The target was a protein adenylyltransferase, or possibly one domain of it, and the binder was an 87-residue minibinder.

Target sequence: MKTLSEIHSILSTYKEELRKRYKVKDIGIFGSYVRGEEEEKSDLDILVDFEKDAEIGLLEFVNMENYLSDLLGIKVDLVEKPVLKPRIGRNILKEVIYL

Starting binder sequence: MSLEELIEELAEELIEEFKKRGPSESEVEAAAEALKEALREFVRMGRASKEGIRKLYKQLARKLFRHARLSGEYDEEEEEEEEEEEQ

Predicted starting complex, target first:
Amino acid sequence: MKTLSEIHSILSTYKEELRKRYKVKDIGIFGSYVRGEEEEKSDLDILVDFEKDAEIGLLEFVNMENYLSDLLGIKVDLVEKPVLKPRIGRNILKEVIYL
Amino acid sequence: MSLEELIEELAEELIEEFKKRGPSESEVEAAAEALKEALREFVRMGRASKEGIRKLYKQLARKLFRHARLSGEYDEEEEEEEEEEEQ
Repeated sequence: MKTLSEIHSILSTYKEELRKRYKVKDIGIFGSYVRGEEEEKSDLDILVDFEKDAEIGLLEFVNMENYLSDLLGIKVDLVEKPVLKPRIGRNILKEVIYL
Repeated sequence: MSLEELIEELAEELIEEFKKRGPSESEVEAAAEALKEALREFVRMGRASKEGIRKLYKQLARKLFRHARLSGEYDEEEEEEEEEEEQ
């Protein structure tokens, strides 16, 4: 099982590709891996925000999620940052570790 | 069954699942339309099979449920007293 540090390193290495291919502005890790509560079956929670001119549809979003899962060897649960209401997403935004 | 008929059937399955989980009617309709558009786009790419569509449906549905929960886009008139307890 990869550690948070290993995941961070891999994602940081690919950050420029994510920007060019998917117009990713910001990307961060949150959830059980950040809280040290991950188990073997745990999904890796990733928060993403796209450049304003990005037109990422649902299919491409899921394709990106699959790409990240393959890259990391961990099932990724990708969440788009603007989806979060401040009240509901408060804990996510407090704990997220941006790359 | 044609691929389009399968897409329509899966959209109805999504609607039923959303009704069980409590998002607003407008969010249910938007999610179903987003699902159908994504599956139709997949078909237009030229290599879709029924098995491929069913696999993609599971991924799309999971993502739509996740985002609906995190957005809090519920019908304001049907909101319960859960606003004091965020999850």

The site on the target combined a helical face bearing Leu58, Leu59, Phe61 and Val62 with a nearby hydrophobic stretch including Val79, Val83 and Leu84. Acidic residues, among them Asp45, Glu65 and Asp77, lay alongside. The starting binder met this surface with its third helix and part of its second. Nothing here was measured: every structure and outcome came from computational prediction.

## Variant 1: position 70

The first change was Leu70 to Phe, in the binder's third helix. The leucine rested against target Val79 and Leu84, and its backbone hydrogen-bonded to that of Lys85. Per the model, the change probably impaired recognition of the target, and it was dropped.

The phenylalanine kept those contacts and also reached target Ile88 and Ile92. The contacts did not explain the loss, although a rigid ring may have fitted less comfortably than leucine.

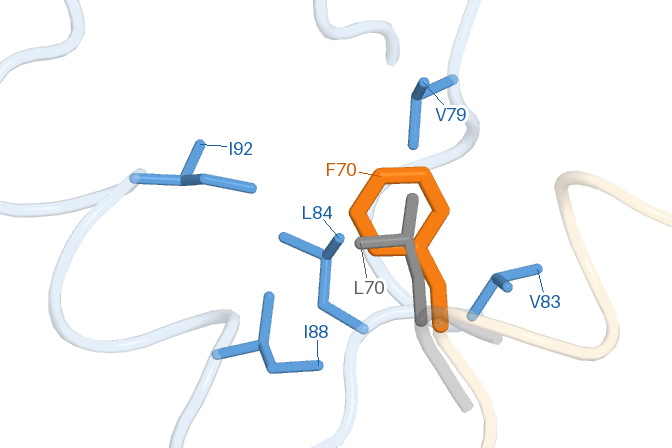
Leu70 to Phe beside target Val79, Val83, Leu84, Ile88 and Ile92, with the old side chain gray, the new one orange and target residues blue. In every panel, a dashed line is a polar contact in that particular model; the description keeps to bonds found in a majority of the models.

## Variant 2: position 60

Binder Leu60, on the same helix, was changed to Met. It had lain against target Leu58 and Val62. My reading of the prediction was that this strengthened binding, and the variant became the running best.

Met60 touched target Leu58 and Leu59, and binder Phe42 gained contact with Leu59. Methionine's flexible, unbranched chain plausibly let both helices settle around these leucines.

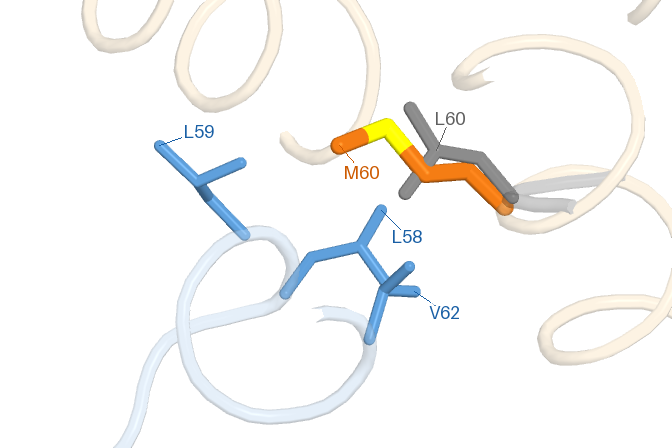
Leu60 to Met, with target Leu58, Leu59 and Val62.

## Variant 3: positions 35, 56 and 70

This variant combined Leu35 to Ala, Leu56 to Tyr and Leu70 to Phe. Binder Leu35, in the second helix, only grazed target Leu58. In the third, Leu56 leaned on Leu59, and Leu70 on Val79 and Leu84. The variant was expected to bind less tightly than the running best and was set aside.

Tyr56 added contact with target Val62 and a hydrogen bond to Asn63, Phe70 again reached farther, and Ala35 remained peripheral. However, binder His67 lost its packing against Glu80. Phe70 was a suspect, having fared poorly alone, but the other changes could have contributed.

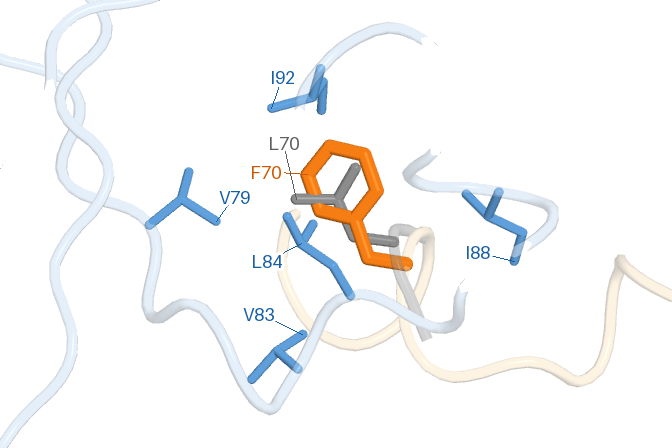
Leu70 to Phe, with target Val79, Val83, Leu84, Ile88 and Ile92.

## Variant 4: positions 59, 66 and 70

Next came Gln59 to Tyr, Arg66 to Tyr and Leu70 to Phe, all in the third helix. Binder Gln59 touched target Val62 and hydrogen-bonded to Asn66, Arg66 formed salt bridges with Asp45 and Asp77, and Leu70 sat against Val79 and Leu84. With these changes, the predicted complex was far weaker, and none was kept.

The model could not place this binder reliably. Removing a positive charge from between aspartates was a plausible cause, as was crowding by the new rings.

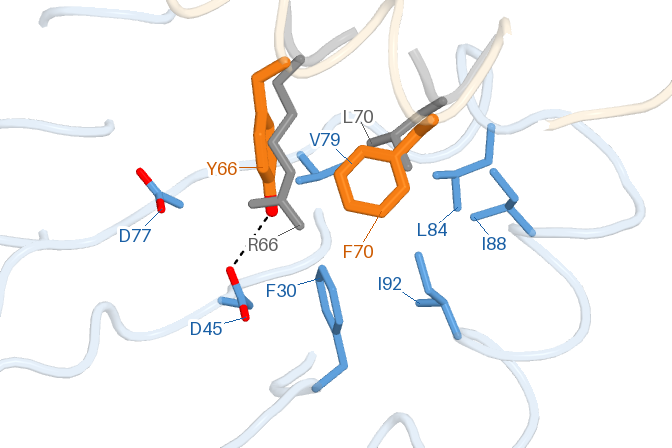
Leu70 to Phe and Arg66 to Tyr, with target residues including Asp45, Asp77, Val79 and Leu84.

## Variant 5: positions 31, 75 and 82

The changes were Ala31 to Ser in the binder's second helix, and Asp75 to Lys and Glu82 to Ala in its tail. None of these residues had lasting contact with the target. As I saw it, the prediction showed a gain for binding, and all three were carried forward.

The replacements made no steady contact either, leaving the gain unexplained. Reducing the tail's negative charge may have helped near an acidic site.

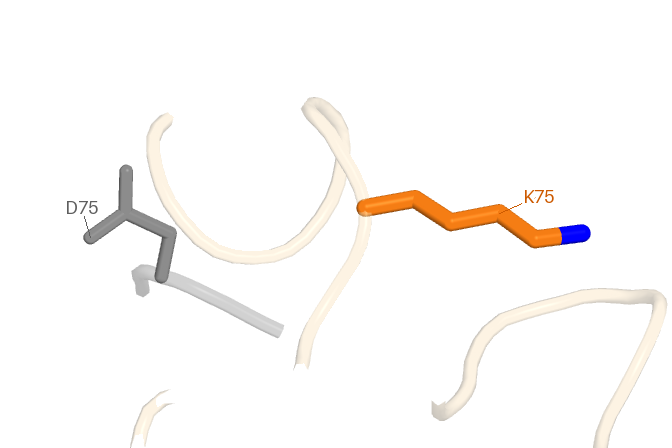
Asp75 to Lys, with the old binder laid onto the new pose and no target residue close enough to draw.

## Variant 6: positions 35, 59 and 60

This variant carried Leu35 to Thr, Gln59 to Ile and Met60 to Ile. Binder Leu35 brushed target Leu58, Gln59 touched Val62 and hydrogen-bonded to Glu65 and Asn66, and Met60 covered Leu58 and Leu59. Per the model, the set probably impaired recognition severely, and the running best stood.

Thr35 stayed marginal, Ile59 kept Val62 but lost the hydrogen bonds, and Ile60 scarcely reached Leu58 and Val62. Binder Phe42 also parted from Leu59, and His67 from Glu80. Lost polar bonds and looser packing probably both mattered, and these β-branched residues also suit helices less well.

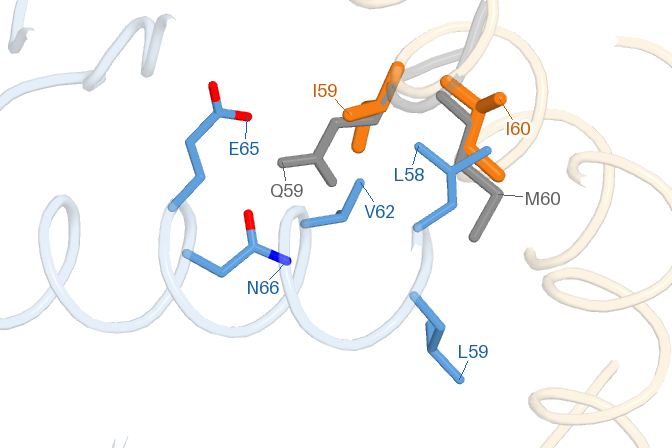
Gln59 to Ile and Met60 to Ile, with target Leu58, Leu59, Val62, Glu65 and Asn66.

## Variant 7: position 56

Binder Leu56, which rested on target Leu59, was changed to Lys. Going by the prediction, my guess was that this weakened binding greatly. The leucine stayed.

No trustworthy arrangement of the complex emerged. The likely problem was a charged group pressed against a hydrophobic surface, which could not compensate it for losing water.

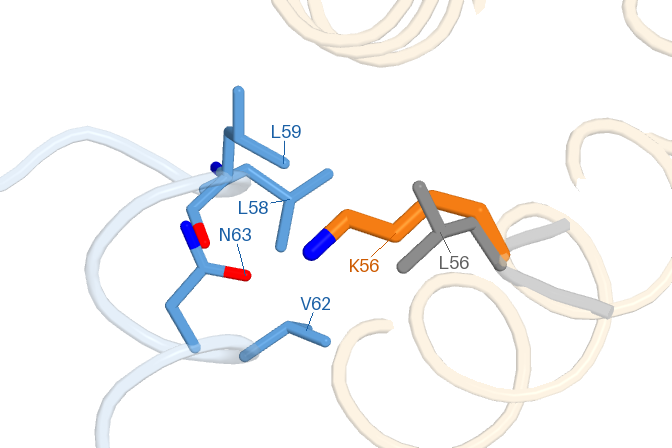
Leu56 to Lys, laid onto the earlier design's pose, with target Leu58, Leu59, Val62 and Asn63.

## Variant 8: positions 26, 44 and 67

Here Ser26 to Glu and Arg44 to Ala accompanied His67 to Gln. The first two positions, in the binder's second helix, made no steady target contact. His67, in the third, nestled among target Phe61, Val79, Glu80 and Val83 and hydrogen-bonded to the Glu80 backbone. The variant was predicted to bind less tightly than the running best and was discarded.

Gln67 retained only Val83, while Glu26 and Ala44 made no lasting contact. Suspicion therefore fell on position 67, though this variant could not settle the matter.

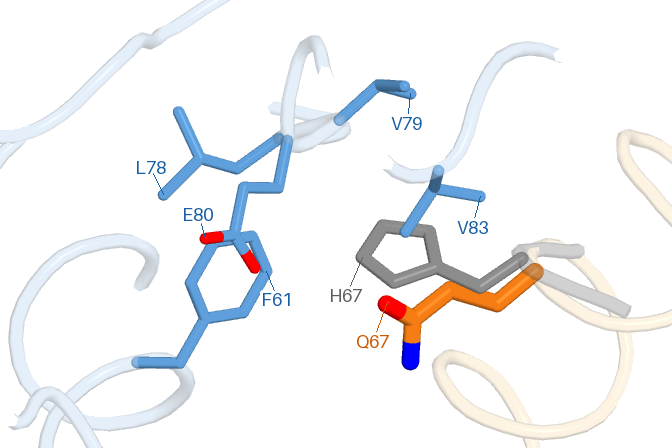
His67 to Gln, with target Phe61, Leu78, Val79, Glu80 and Val83.

## Variant 9: position 67

His67 to Gln was then made alone, replacing the binder ring that lay between target Phe61 and Val83 and bonded to the Glu80 backbone. When it was introduced, the modelled complex was weaker, so histidine remained.

Again only the Val83 contact survived, and this time the loss could be assigned to one change. Glutamine can form hydrogen bonds, but apparently could not replace a flat ring that packed and bonded at once.

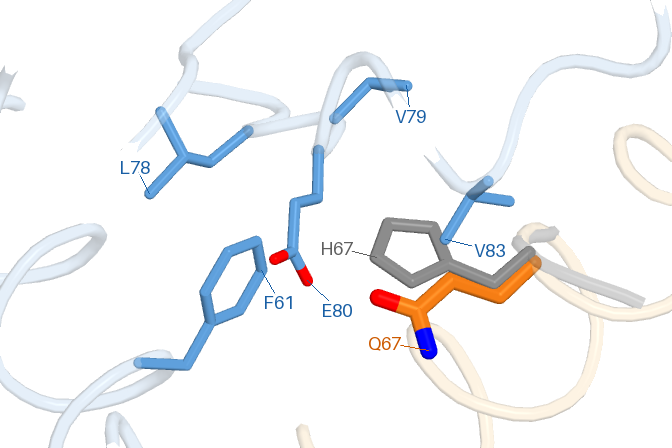
His67 to Gln as a single change, with target Phe61, Leu78, Val79, Glu80 and Val83.

## Variant 10: positions 17, 59 and 86

The changes were Glu17 to Ser, Gln59 to Arg and Glu86 to Ser. Binder Glu17, in the first helix, and Glu86, in the tail, had no steady partners on the target. Gln59 touched Val62 and hydrogen-bonded to Glu65 and Asn66. To my eye, the computed result was a loss for binding, and the set was dropped.

Arg59 lay against Val62 and Asn66 and formed a salt bridge with Glu65. That pairing may have been worth less than glutamine's hydrogen bonds, though the serines, which made no steady contact, could have acted indirectly.

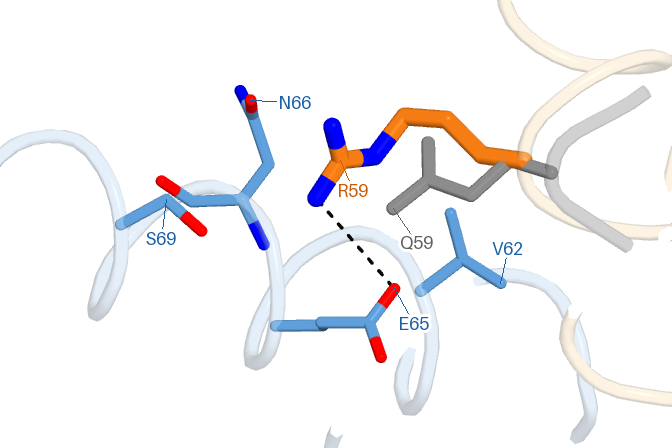
Gln59 to Arg, with target Val62, Glu65, Asn66 and Ser69.

## Variant 11: positions 38 and 67

Ala38 to Ser was paired with His67 to Arg. Binder Ala38, in the second helix, touched target Leu58 and Leu59, while His67 sat among Phe61, Val79, Glu80 and Val83. Per the model, the pair probably impaired recognition, and neither was kept.

Ser38 touched only Leu58. Arg67 kept Val83 and formed a salt bridge with Glu80, but gave up Phe61, Val79 and the backbone hydrogen bond. Binder Arg62 also lost a salt bridge to Asp43. Losing the histidine ring again seemed a likely cost, although the serine may have shared the blame.

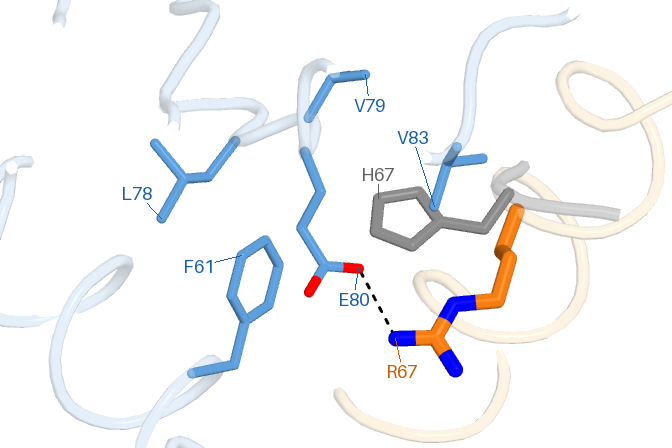
His67 to Arg, with target Phe61, Leu78, Val79, Glu80 and Val83.

## Variant 12: positions 21 and 74

This variant introduced Arg21 to Lys in the binder's first helix and Tyr74 to Phe in its tail. Neither residue had engaged the target consistently. I took the prediction to mean that the pair strengthened binding, and it entered the running best.

The new side chains also lacked steady contacts, but binder Ser71 now rested on target Val83. The end of the third helix may have settled differently, for reasons the contacts did not reveal.

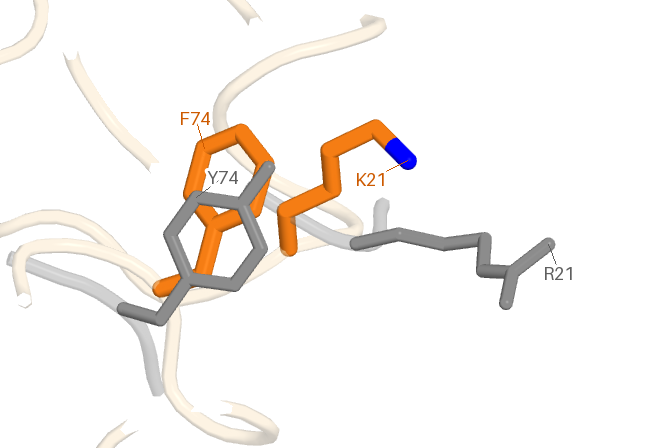
Arg21 to Lys and Tyr74 to Phe, with no target residue close enough to draw.

## Variant 13: positions 63 and 81

The changes were Lys63 to Ala and Glu81 to Asp. Binder Lys63, in the third helix, lay along target Phe61, formed salt bridges with Glu65 and Asp77, and hydrogen-bonded to the Leu78 backbone. Glu81, in the tail, touched Arg87 and paired with Lys85. The variant was expected to bind less tightly than the running best and was not adopted.

Ala63 hardly reached Phe61, and Asp81 had no steady contact. Binder Arg66 took over the links to Glu65 and Leu78 but lost Asp45, while His67 lost Val79. Arginine apparently could not cover for lysine and do its own job too, though the shortened tail residue may also have mattered.

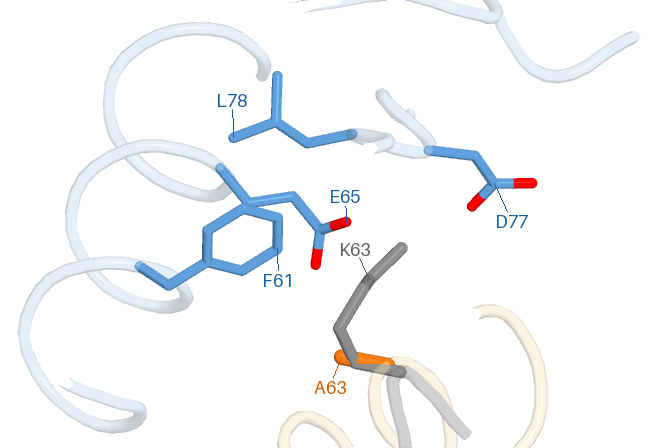
Lys63 to Ala, with target Phe61, Glu65, Asp77 and Leu78.

## Variant 14: positions 70, 77 and 84

Leu70 to His came with Glu77 to Lys and Glu84 to Ala. Binder Leu70 rested on target Val79 and Leu84. In the tail, Glu77 grazed Ile88, and Glu84 had no steady partner. With these changes, the computed complex was much weaker, and all were dropped.

His70 merely skimmed the target and lost the backbone bond to Lys85, and neither new tail residue made steady contact. Binder Arg66 lost Asp45 and its packing on Asp77, and His67 lost Phe61. A polar ring on this hydrophobic patch may have unseated the helix, though it was not tested alone.

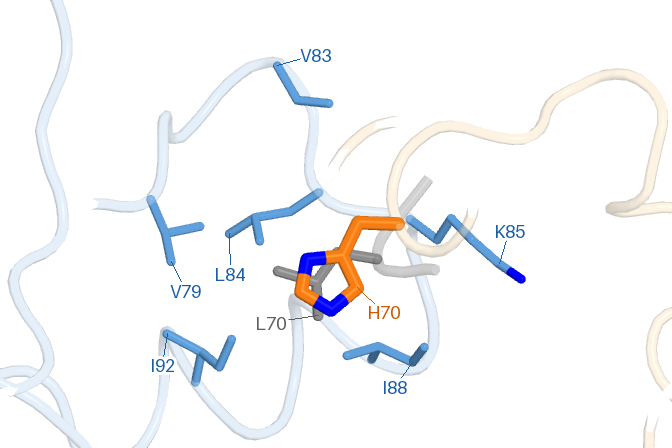
Leu70 to His, with target Val79, Val83, Leu84, Lys85, Ile88 and Ile92.

## Variant 15: positions 27, 38 and 85

This variant combined Glu27 to Ala, Ala38 to Gly and Glu85 to Asp. In the binder's second helix, Glu27 had no steady contact and Ala38 touched target Leu58 and Leu59. Glu85, in the tail, lay against Arg87. As I read it, the prediction was a gain for binding, and all three were carried forward.

Gly38 only grazed Leu59, and Ala27 and Asp85 had no lasting partners, so the contacts offered no explanation. Glycine might have made room for the target's leucines, or removing another negative charge might have helped.

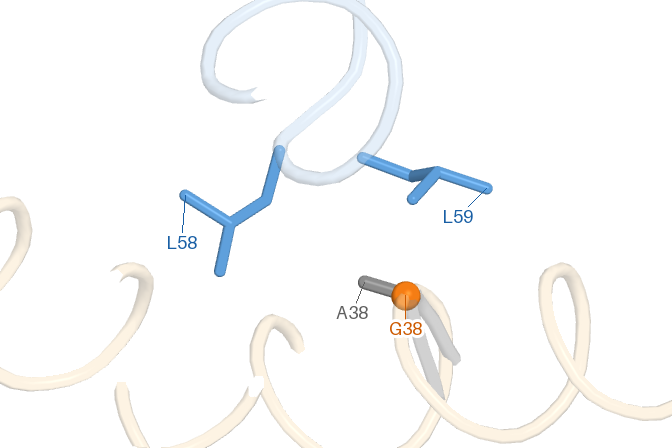
Ala38 to Gly, with target Leu58 and Leu59.

## Variant 16: positions 58 and 78

The changes were Lys58 to Glu in the binder's third helix and Glu78 to Val in its tail, neither position having steady target contact. Per the model, they probably left recognition about as it was, and the running best was retained.

The replacements likewise stayed unengaged, consistent with positions outside the interface.

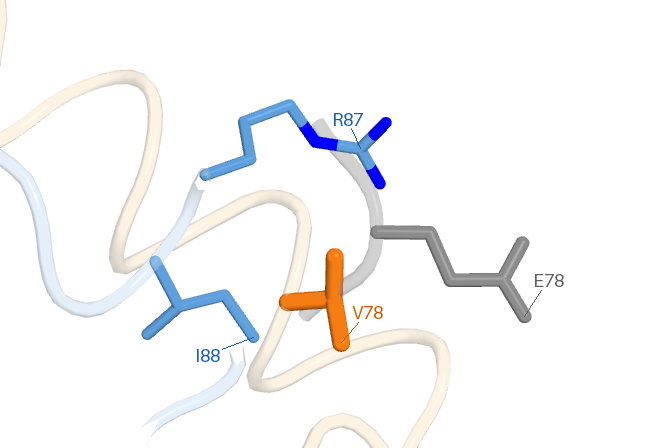
Glu78 to Val, with target Arg87 and Ile88.

## What this target wants

The overall best was variant 15, which accumulated the changes from variants 2, 5 and 12 along with its own. It was predicted to bind far better than the starting design, with a confidently modelled interface.

Final binder sequence: MSLEELIEELAEELIEEFKKKGPSESAVEASAEALKEGLREFVRMGRASKEGIRKLYKQMARKLFRHARLSGEFKEEEEEEAEEDEQ

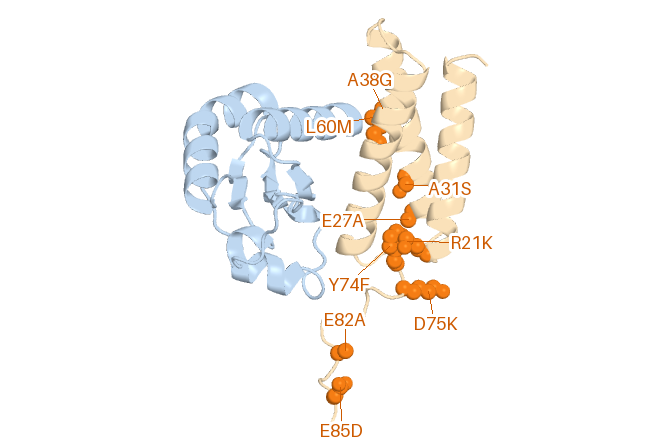
The final complex, with the target pale blue, the binder pale orange and side chains that differ from the start as orange spheres.

The predictions favored a third helix that matched each part of the site. Target Leu58, Leu59 and Val62 suited hydrophobic partners, chiefly binder Leu56 and Met60, supported by Phe42 and Leu64. Binder Gln59 supplied hydrogen bonding to Asn66, and Arg62, Lys63 and Arg66 offered long, positive side chains to target Asp43, Asp45, Glu65 and Asp77. Farther along, binder His67 provided a ring that both packed near Phe61 and bonded to the Glu80 backbone, while Leu70 gave Val79 and Leu84 a medium-sized aliphatic partner.

Single changes argued against lysine at binder position 56, glutamine at 67 and phenylalanine at 70. Combined changes suggested, less firmly, avoiding the replacement of Gln59, Lys63 or Arg66, and avoiding isoleucine at 60 or histidine at 70. Several predicted gains came without new contacts at the changed positions, so the models favored preserving this core while exploring around it, without assuming that more contacts meant tighter binding.